User: How does this nanobody sit on its target, a DUF86 domain-containing protein from Gammaproteobacteria?

Target: MPDSYYLSAIRLNAKTYQSELNELHDILAQRNLSTFEYRAAERALQVSIETAIGVAKHWAKSLSGMSPSEAYQAFEVISQHQHLNLEQLTNWRKVIGLRNALVHDYLNIDPNIVRSIIAQNYYQQIFDFITQGTRALESV

Starting nanobody: QLQLVESGGGLVQAGGSMRLSCAASRNVEKMYVGWHRQAPGKQRELVAKIFIGFPYYADSVKGRFTISRDNTKNTVYLQMNSLKVEDTAVYYCAAKPLGRSSDYWGQGTQVTVSS

In silico complex, binder last:
């Protein structure tokens, strides 16, 4: 069970990265991103997804008694306990795929895809989940 | 090796709809897969692409075209709505595995929008 200190740190960090991505979204509405801004976008996405996966693993452990070793398995457990519907689970498979591409692809990911994720607010679902998961972990 | 076969092109009236299909010879889930088009006398241009479920659209087609994919059928679709005469082109399916510099291309399918 994660303690209140861990949950508070997660919420603070999540708010910081969500604010950064919101600023980058607003910039993209006016102009293209600079090289530094683009790298900040990649980092913020990567760290936010990692945070959500960490929350999911703690939450899955609280539901099933065991911490899944694979990121997707954590979301499967949460869905099996009816906290995510099938569409949400399918979306998390895509988000985990994005994290894997951001971490393990030593060739740059296509910048058009990253910019589209930011421009279309696709990143907001990551923060919605972190909020849901930290609230659930508080209640146990 | 990867083979891509487009289908679904043809003649349509302006304002109409059409769906293109791109059948891949193997799984393309972890590849960039997209549609390009080339009008007569013009350069080939990117229309839409999808990577692991995240789409990108050229400004000229946003809100009218939708790219999607069915991994169980190794097929990528382009749903084209509210078609305009300027959408007339040969449409090509392209796929690029991560770490490669060049795309695999299909043979193209003609889309003709009449006024």
């Amino acid at each position: 069970m994660p303690d209140s200190y861990y949950l508070s740190a997660i919420r603070l960090n999540a708010k910081t990265y969500q604010s950064e991505l919101n600023e980058l979204h607003d910039i993209l509405a006016q102009r293209n991103l600079s090289t530094f801004e683009y790298r900040a976008a990649e980092r913020a996405l990567q760290v936010s997804i990692e945070t959500a996966i960490g929350v999911a693993k703690h939450w899955a452990k609280s539901l099933s008694g065991m911490s899944p070793s694979e990121a997707y398995q954590a979301f499967e457990v949460i869905s099996q306990h009816q906290h995510l519907n099938l569409e949400q689970l399918t979306n998390w498979r895509k988000v985990i795929g994005l994290r894997n591409a951001l971490v393990h692809d030593y060739l740059n990911i296509d910048p058009n895809i990253v910019r589209s994720i930011i421009a279309q607010n696709y990143y907001q679902q990551i923060f919605d989940f972190i909020t849901q998961g930290t609230r659930a972990l508080e209640s146990v | 090796q990867l083979q891509l076969v487009e289908s679904g092109g043809g003649l349509v009236q302006a304002g109409g709809s059409m769906r293109l299909s791109c059948a891949a010879s193997r799984n393309v889930e972890k590849m960039y897969v997209g549609w390009h088009r080339q009008a007569p006398g013009k350069q080939r241009e990117l229309v839409a692409k999808i990577f692991i479920g995240f789409p990108y659209y050229a400004d000229s087609v946003k809100g009218r075209f939708t790219i999607s994919r069915d991994n169980t059928k190794n097929t990528v679709y382009l749903q084209m709505n509210s078609l305009k005469v300027e959408d007339t082109a040969v449409y090509y399916c392209a796929a690029k595995p991560l770490g490669r510099s060049s795309d695999y291309w299909g043979q193209g399918t003609q889309v003709t929008v009449s006024s």

Reply: All structures and binding effects here are computed, not measured. Numbering is sequential along each chain.

The nanobody lies against target helices and a loop, mainly through CDR2. Its Phe51 touches target Ala101 and Ile113, Ile52 meets target Gly97 and Leu98, and Phe54 nestles among target Lys94, Val95, Leu98 and Ile117. Binder Pro55 and Tyr56 sit by target Ser116, while Lys49 and CDR1's Tyr32 engage the target loop at Asp110. The best design so far is the parent of each mutant.

User: How would you classify the mutant with Tyr32 to Phe and Phe54 to Leu?

Reply: Strongly affinity-reducing, by prediction. Phe lacks the hydroxyl with which Tyr32 can hydrogen-bond to the backbone of target Asp110, and Leu offers the target's hydrophobic patch less surface than Phe54. Either loss could matter, but the mutant has no reliable pose and the swaps cannot be separated.

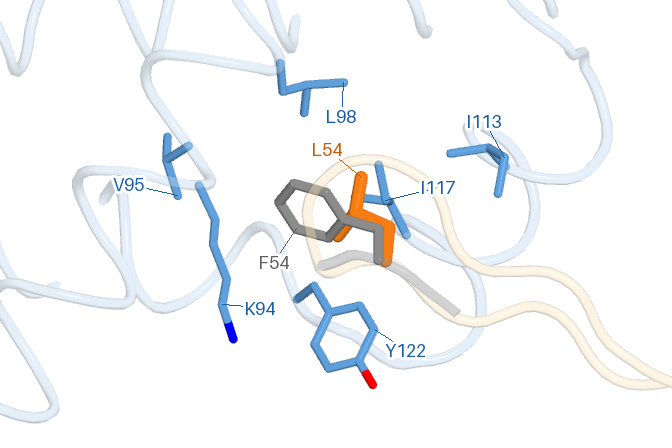
Phe54 to Leu overlaid on the parent's pose near target Val95, Leu98 and Ile117, with the old side chain gray, the new orange and target residues blue. The close-ups each come from a single predicted structure, whose polar contacts are dashed; the description keeps to bonds found in a majority of the models.

User: Do Phe51 to Ile and Pro55 to Ala improve complementarity?

Reply: No, predicted binding worsens greatly, with no dependable placement. The swaps remove an aromatic ring from target Ala101 and Ile113, and a proline ring from target Tyr122. This pair alone cannot say which matters more.

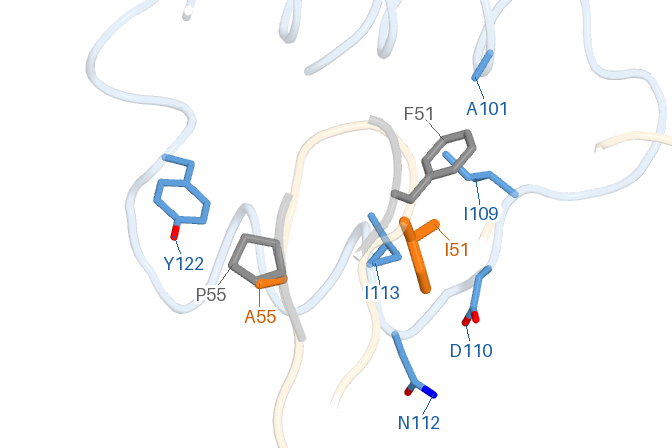
Phe51 to Ile and Pro55 to Ala on the parent's pose, near target Ala101, Ile113 and Tyr122.

User: With Gly53 to Tyr and Tyr56 to Ser, does it bind less well than the parent?

Reply: Yes, far less well in the prediction. Gly53 only grazes target Lys94, while Tyr56 rests on target Asn112 and Ser116. Replacing glycine might strain CDR2, and serine covers much less surface, but no trustworthy pose emerges to check either idea.

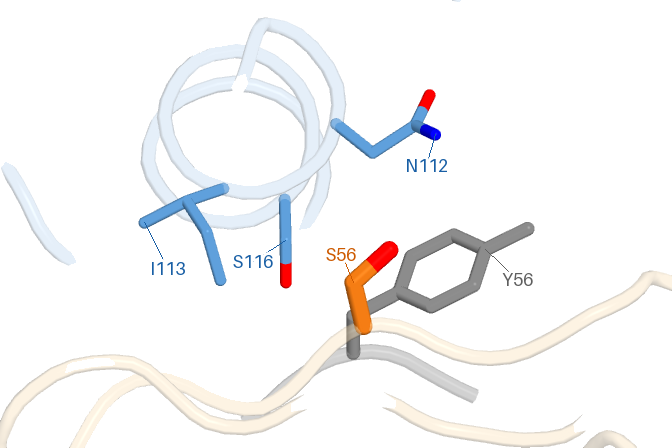
Tyr56 to Ser beside target Asn112, Ile113 and Ser116.

User: Does Pro55 to Ala alone bring stronger binding?

Reply: No, predicted binding about matches the parent's, so proline stays. Alanine loses the contact with target Tyr122 but keeps the backbone hydrogen bond to target Ser116. That tolerance points to Phe51 to Ile as the likely problem in the earlier pair.

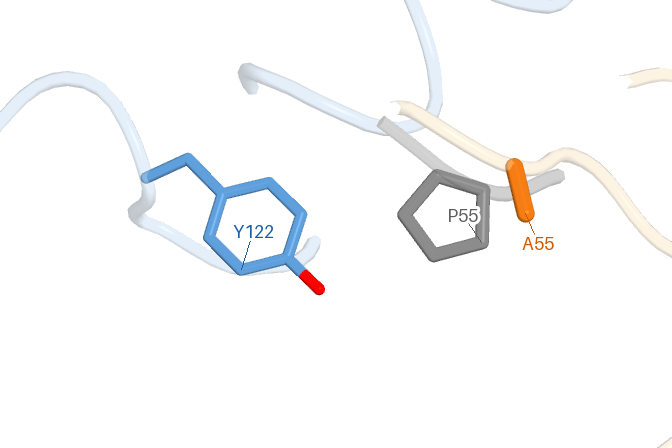
Pro55 to Ala beside target Tyr122.

User: Summarise the consequence of Lys49 to Asn.

Reply: Greatly reduced binding is predicted. Lys49 lies against target Asp110 and Ile113 and forms a salt bridge with the aspartate. Shorter, neutral asparagine cannot make that bridge, though without a credible pose the cause of the drop remains uncertain.

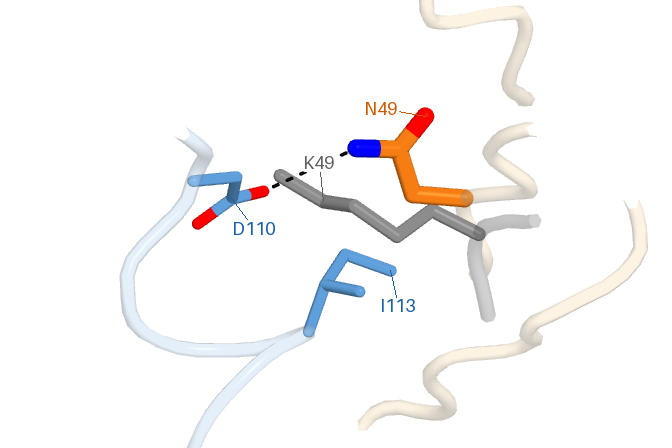
Lys49 to Asn near target Asp110 and Ile113.

User: Is Glu29 to Asp together with Lys49 to Asn bad news?

Reply: Yes, very bad for predicted binding, and again the placement is unresolved. Glu29, in CDR1, only brushes target Arg93. Since Asn49 causes a large drop by itself, this says little about shortening the acid.

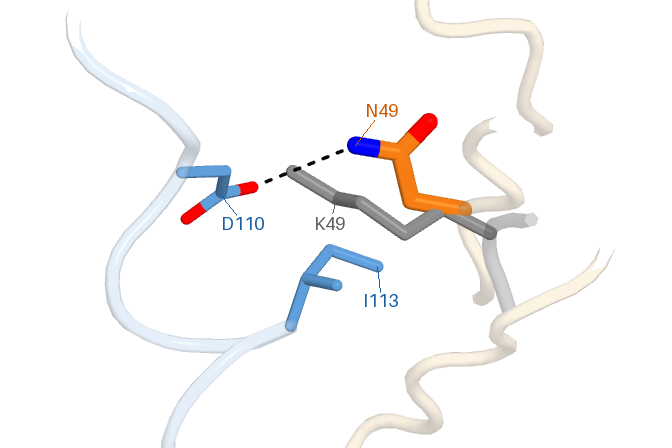
The pair's Lys49 to Asn swap, near target Asp110 and Ile113.

User: How would you classify Ile52 to Leu?

Reply: Affinity-enhancing, as computed, and this becomes the parent. Leucine stays on target Gly97 but gives up target Leu98. Moving the branch away from the backbone may ease the fit, but the contacts do not explain the gain.

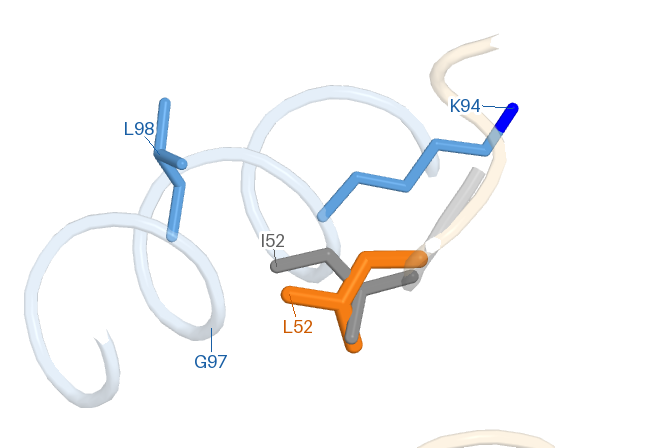
Ile52 to Leu near target Lys94, Gly97 and Leu98.

User: Do Glu29 to Asn and Phe51 to Val improve the fit?

Reply: No, modelled binding worsens sharply, leaving no convincing pose. In this parent Glu29 forms a salt bridge with target Arg93, which asparagine cannot do. Valine is also much smaller than the ring covering target Ala101 and Ile113. Both swaps may contribute.

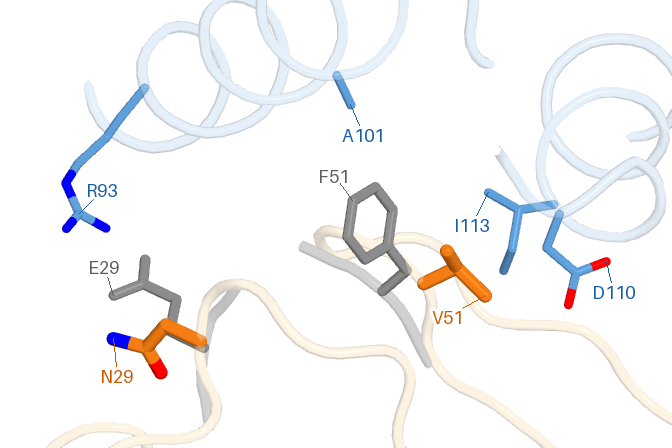
Phe51 to Val and Glu29 to Asn on the parent's pose, near target Arg93, Ala101 and Ile113.

User: Does the CDR3 mutant with Leu98 to Ile and Gly99 to Tyr bind less well?

Reply: No, it is expected to bind about as well, and the parent stays. Binder position 98 loses its contact with target Asp105. Where Gly99 skims target Asp105 and Asn108, Tyr99 leans on target Tyr106, and binder Phe51 picks up target Ile109. The gains and losses may cancel.

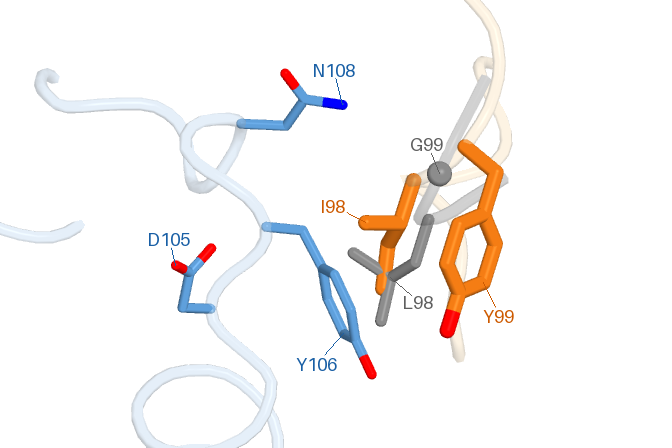
Gly99 to Tyr and Leu98 to Ile near target Asp105, Tyr106 and Asn108.

User: Do Leu98 to Gly and Gly99 to Tyr bring stronger binding?

Reply: Yes, stronger binding is predicted, and both swaps carry forward. Binder position 98 again lets go of target Asp105, and Phe51 again gains target Ile109. Now, however, Tyr99 lies along target Asn108, Ile109, Asp110 and Pro111. This mutant differs from the previous one only at position 98, so glycine's flexibility plausibly lets the ring reach that stretch.

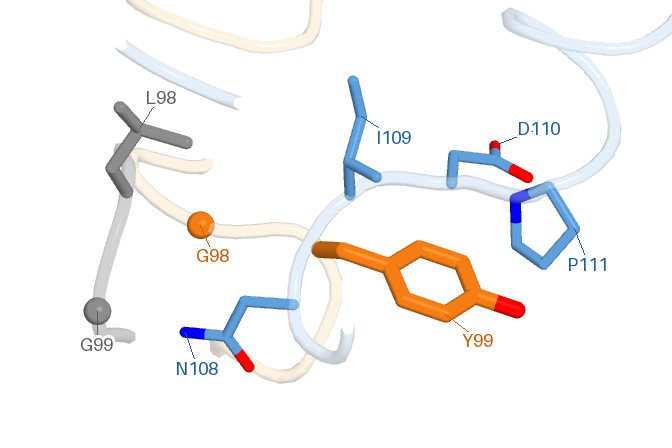
Gly99 to Tyr and Leu98 to Gly by target Asn108 through Pro111, with the old binder laid onto the new pose.

User: Summarise the effect of Phe51 to Leu with Leu52 to Ile.

Reply: Much reduced binding, by prediction. Leu51 keeps target Ile109 and Ile113 but loses Ala101, while position 52 still touches target Gly97. The lost contact suggests that leucine cannot span the site as the flat ring does.

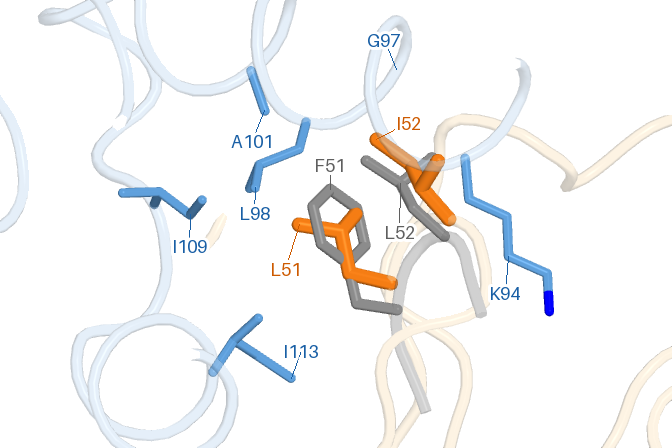
Leu52 to Ile and Phe51 to Leu near target Gly97, Ala101, Ile109 and Ile113.

User: Is Leu52 to Ile alone bad news?

Reply: Neither good nor bad for predicted binding, so leucine stays. Isoleucine holds target Gly97 and regains target Leu98. Leucine's earlier advantage apparently depends on its surroundings, and Phe51 to Leu is the likely cause of the preceding drop.

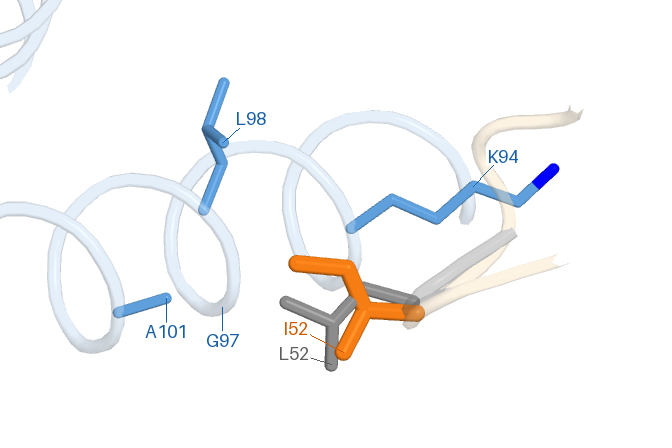
Leu52 to Ile near target Gly97 and Leu98.

User: How does Tyr32 to Asn classify?

Reply: As affinity-reducing in the prediction. Tyr32 both rests against target Asp110 and hydrogen-bonds to its backbone. Asn32 bonds to the backbone of target Asn108 instead, and binder Tyr56 gains contact with target Ser116. These seem not to make up for tyrosine's reach and surface.

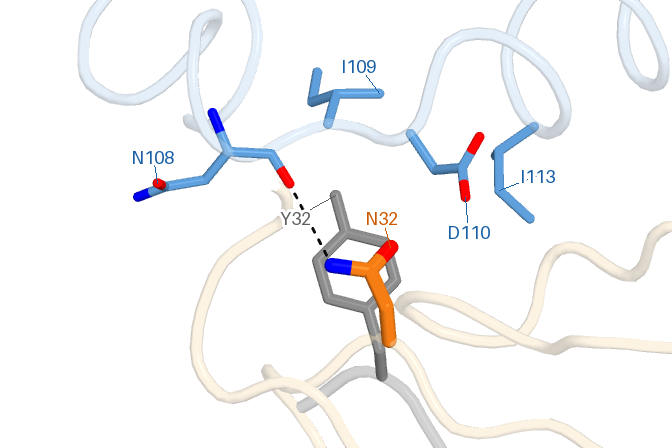
Tyr32 to Asn near target Asn108 and Asp110.

User: Do Leu52 to Ile and Tyr99 to Lys improve complementarity?

Reply: No, computed binding is far worse. Ile52 touches target Lys94 and Gly97, while Lys99 abandons target Asn108 through Pro111 for Leu107 alone. Because Ile52 by itself makes little difference, losing the tyrosine's broad contact is the probable cause.

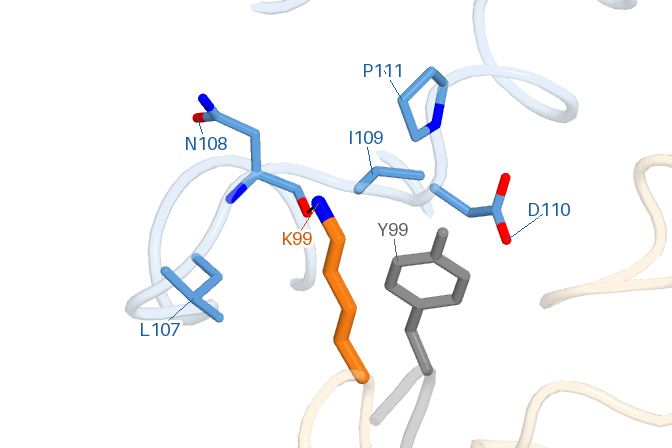
Tyr99 to Lys beside target Leu107 through Pro111.

User: With Lys49 to Thr and Leu52 to Trp, does it bind less well?

Reply: No, it is predicted to bind better and becomes the parent. Trp52 keeps target Gly97 and adds Lys94. Glycine leaves an open spot on a helix, which may suit a broad ring. Thr49 loses the salt bridge and scarcely reaches target Asp110 and Ile113, so that bridge is dispensable here, despite the Asn49 results. Neither swap appears alone, so they share the credit.

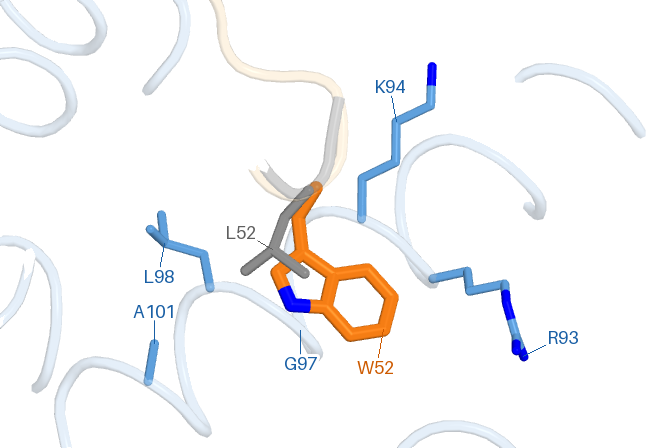
Leu52 to Trp near target Lys94 and Gly97.

User: Does Glu29 to Gln bring stronger binding?

Reply: No, predicted binding weakens. Glutamine is similar in size but uncharged, and the salt bridge with target Arg93 fades to a glancing contact, suggesting that the charge matters. Binder Arg100 also loses its hydrogen bond to the backbone of target Leu107.

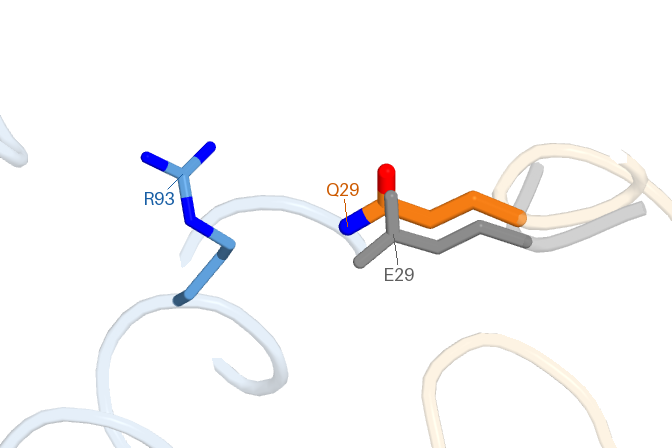
Glu29 to Gln beside target Arg93.

User: Which design is best overall?

Reply: The one carrying Lys49 to Thr, Ile52 to Trp, Leu98 to Gly and Gly99 to Tyr. It is predicted to bind far better than the start, with a confidently modelled interface.

Final nanobody: QLQLVESGGGLVQAGGSMRLSCAASRNVEKMYVGWHRQAPGKQRELVATIFWGFPYYADSVKGRFTISRDNTKNTVYLQMNSLKVEDTAVYYCAAKPGYRSSDYWGQGTQVTVSS

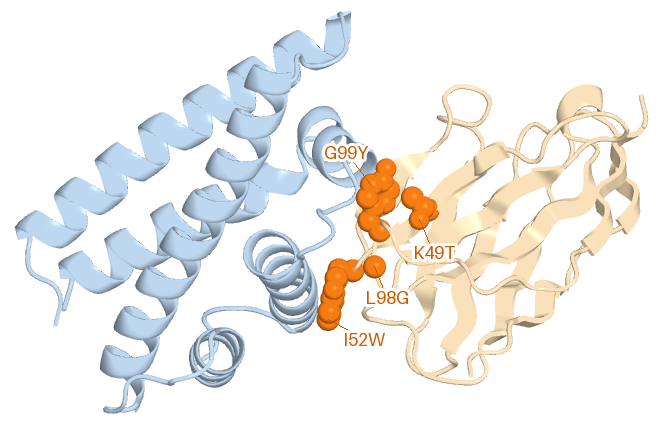
The final complex, with the target pale blue, the binder pale orange and side chains that differ from the start as orange spheres.

User: What does this target want from a binder?

Reply: The predictions favor aromatic rings against its helices: binder Phe51 on target Ala101 and Ile113, Trp52 over target Lys94 and Gly97, and Phe54 in the patch around target Val95, Leu98 and Ile117. Along the target loop they favor binder Tyr99, with flexible Gly98 next to it.

Polar contacts complete the interface: binder Glu29 pairs with target Arg93, while binder Tyr32 and Arg100 hydrogen-bond to the target backbone at Asp110 and Leu107. Binder position 55 bonds through its own backbone and tolerates alanine.

On the binder, the predictions argue against aliphatic replacements for Phe51, lysine at 99, asparagine at 32 or 49, and removing the negative charge at 29.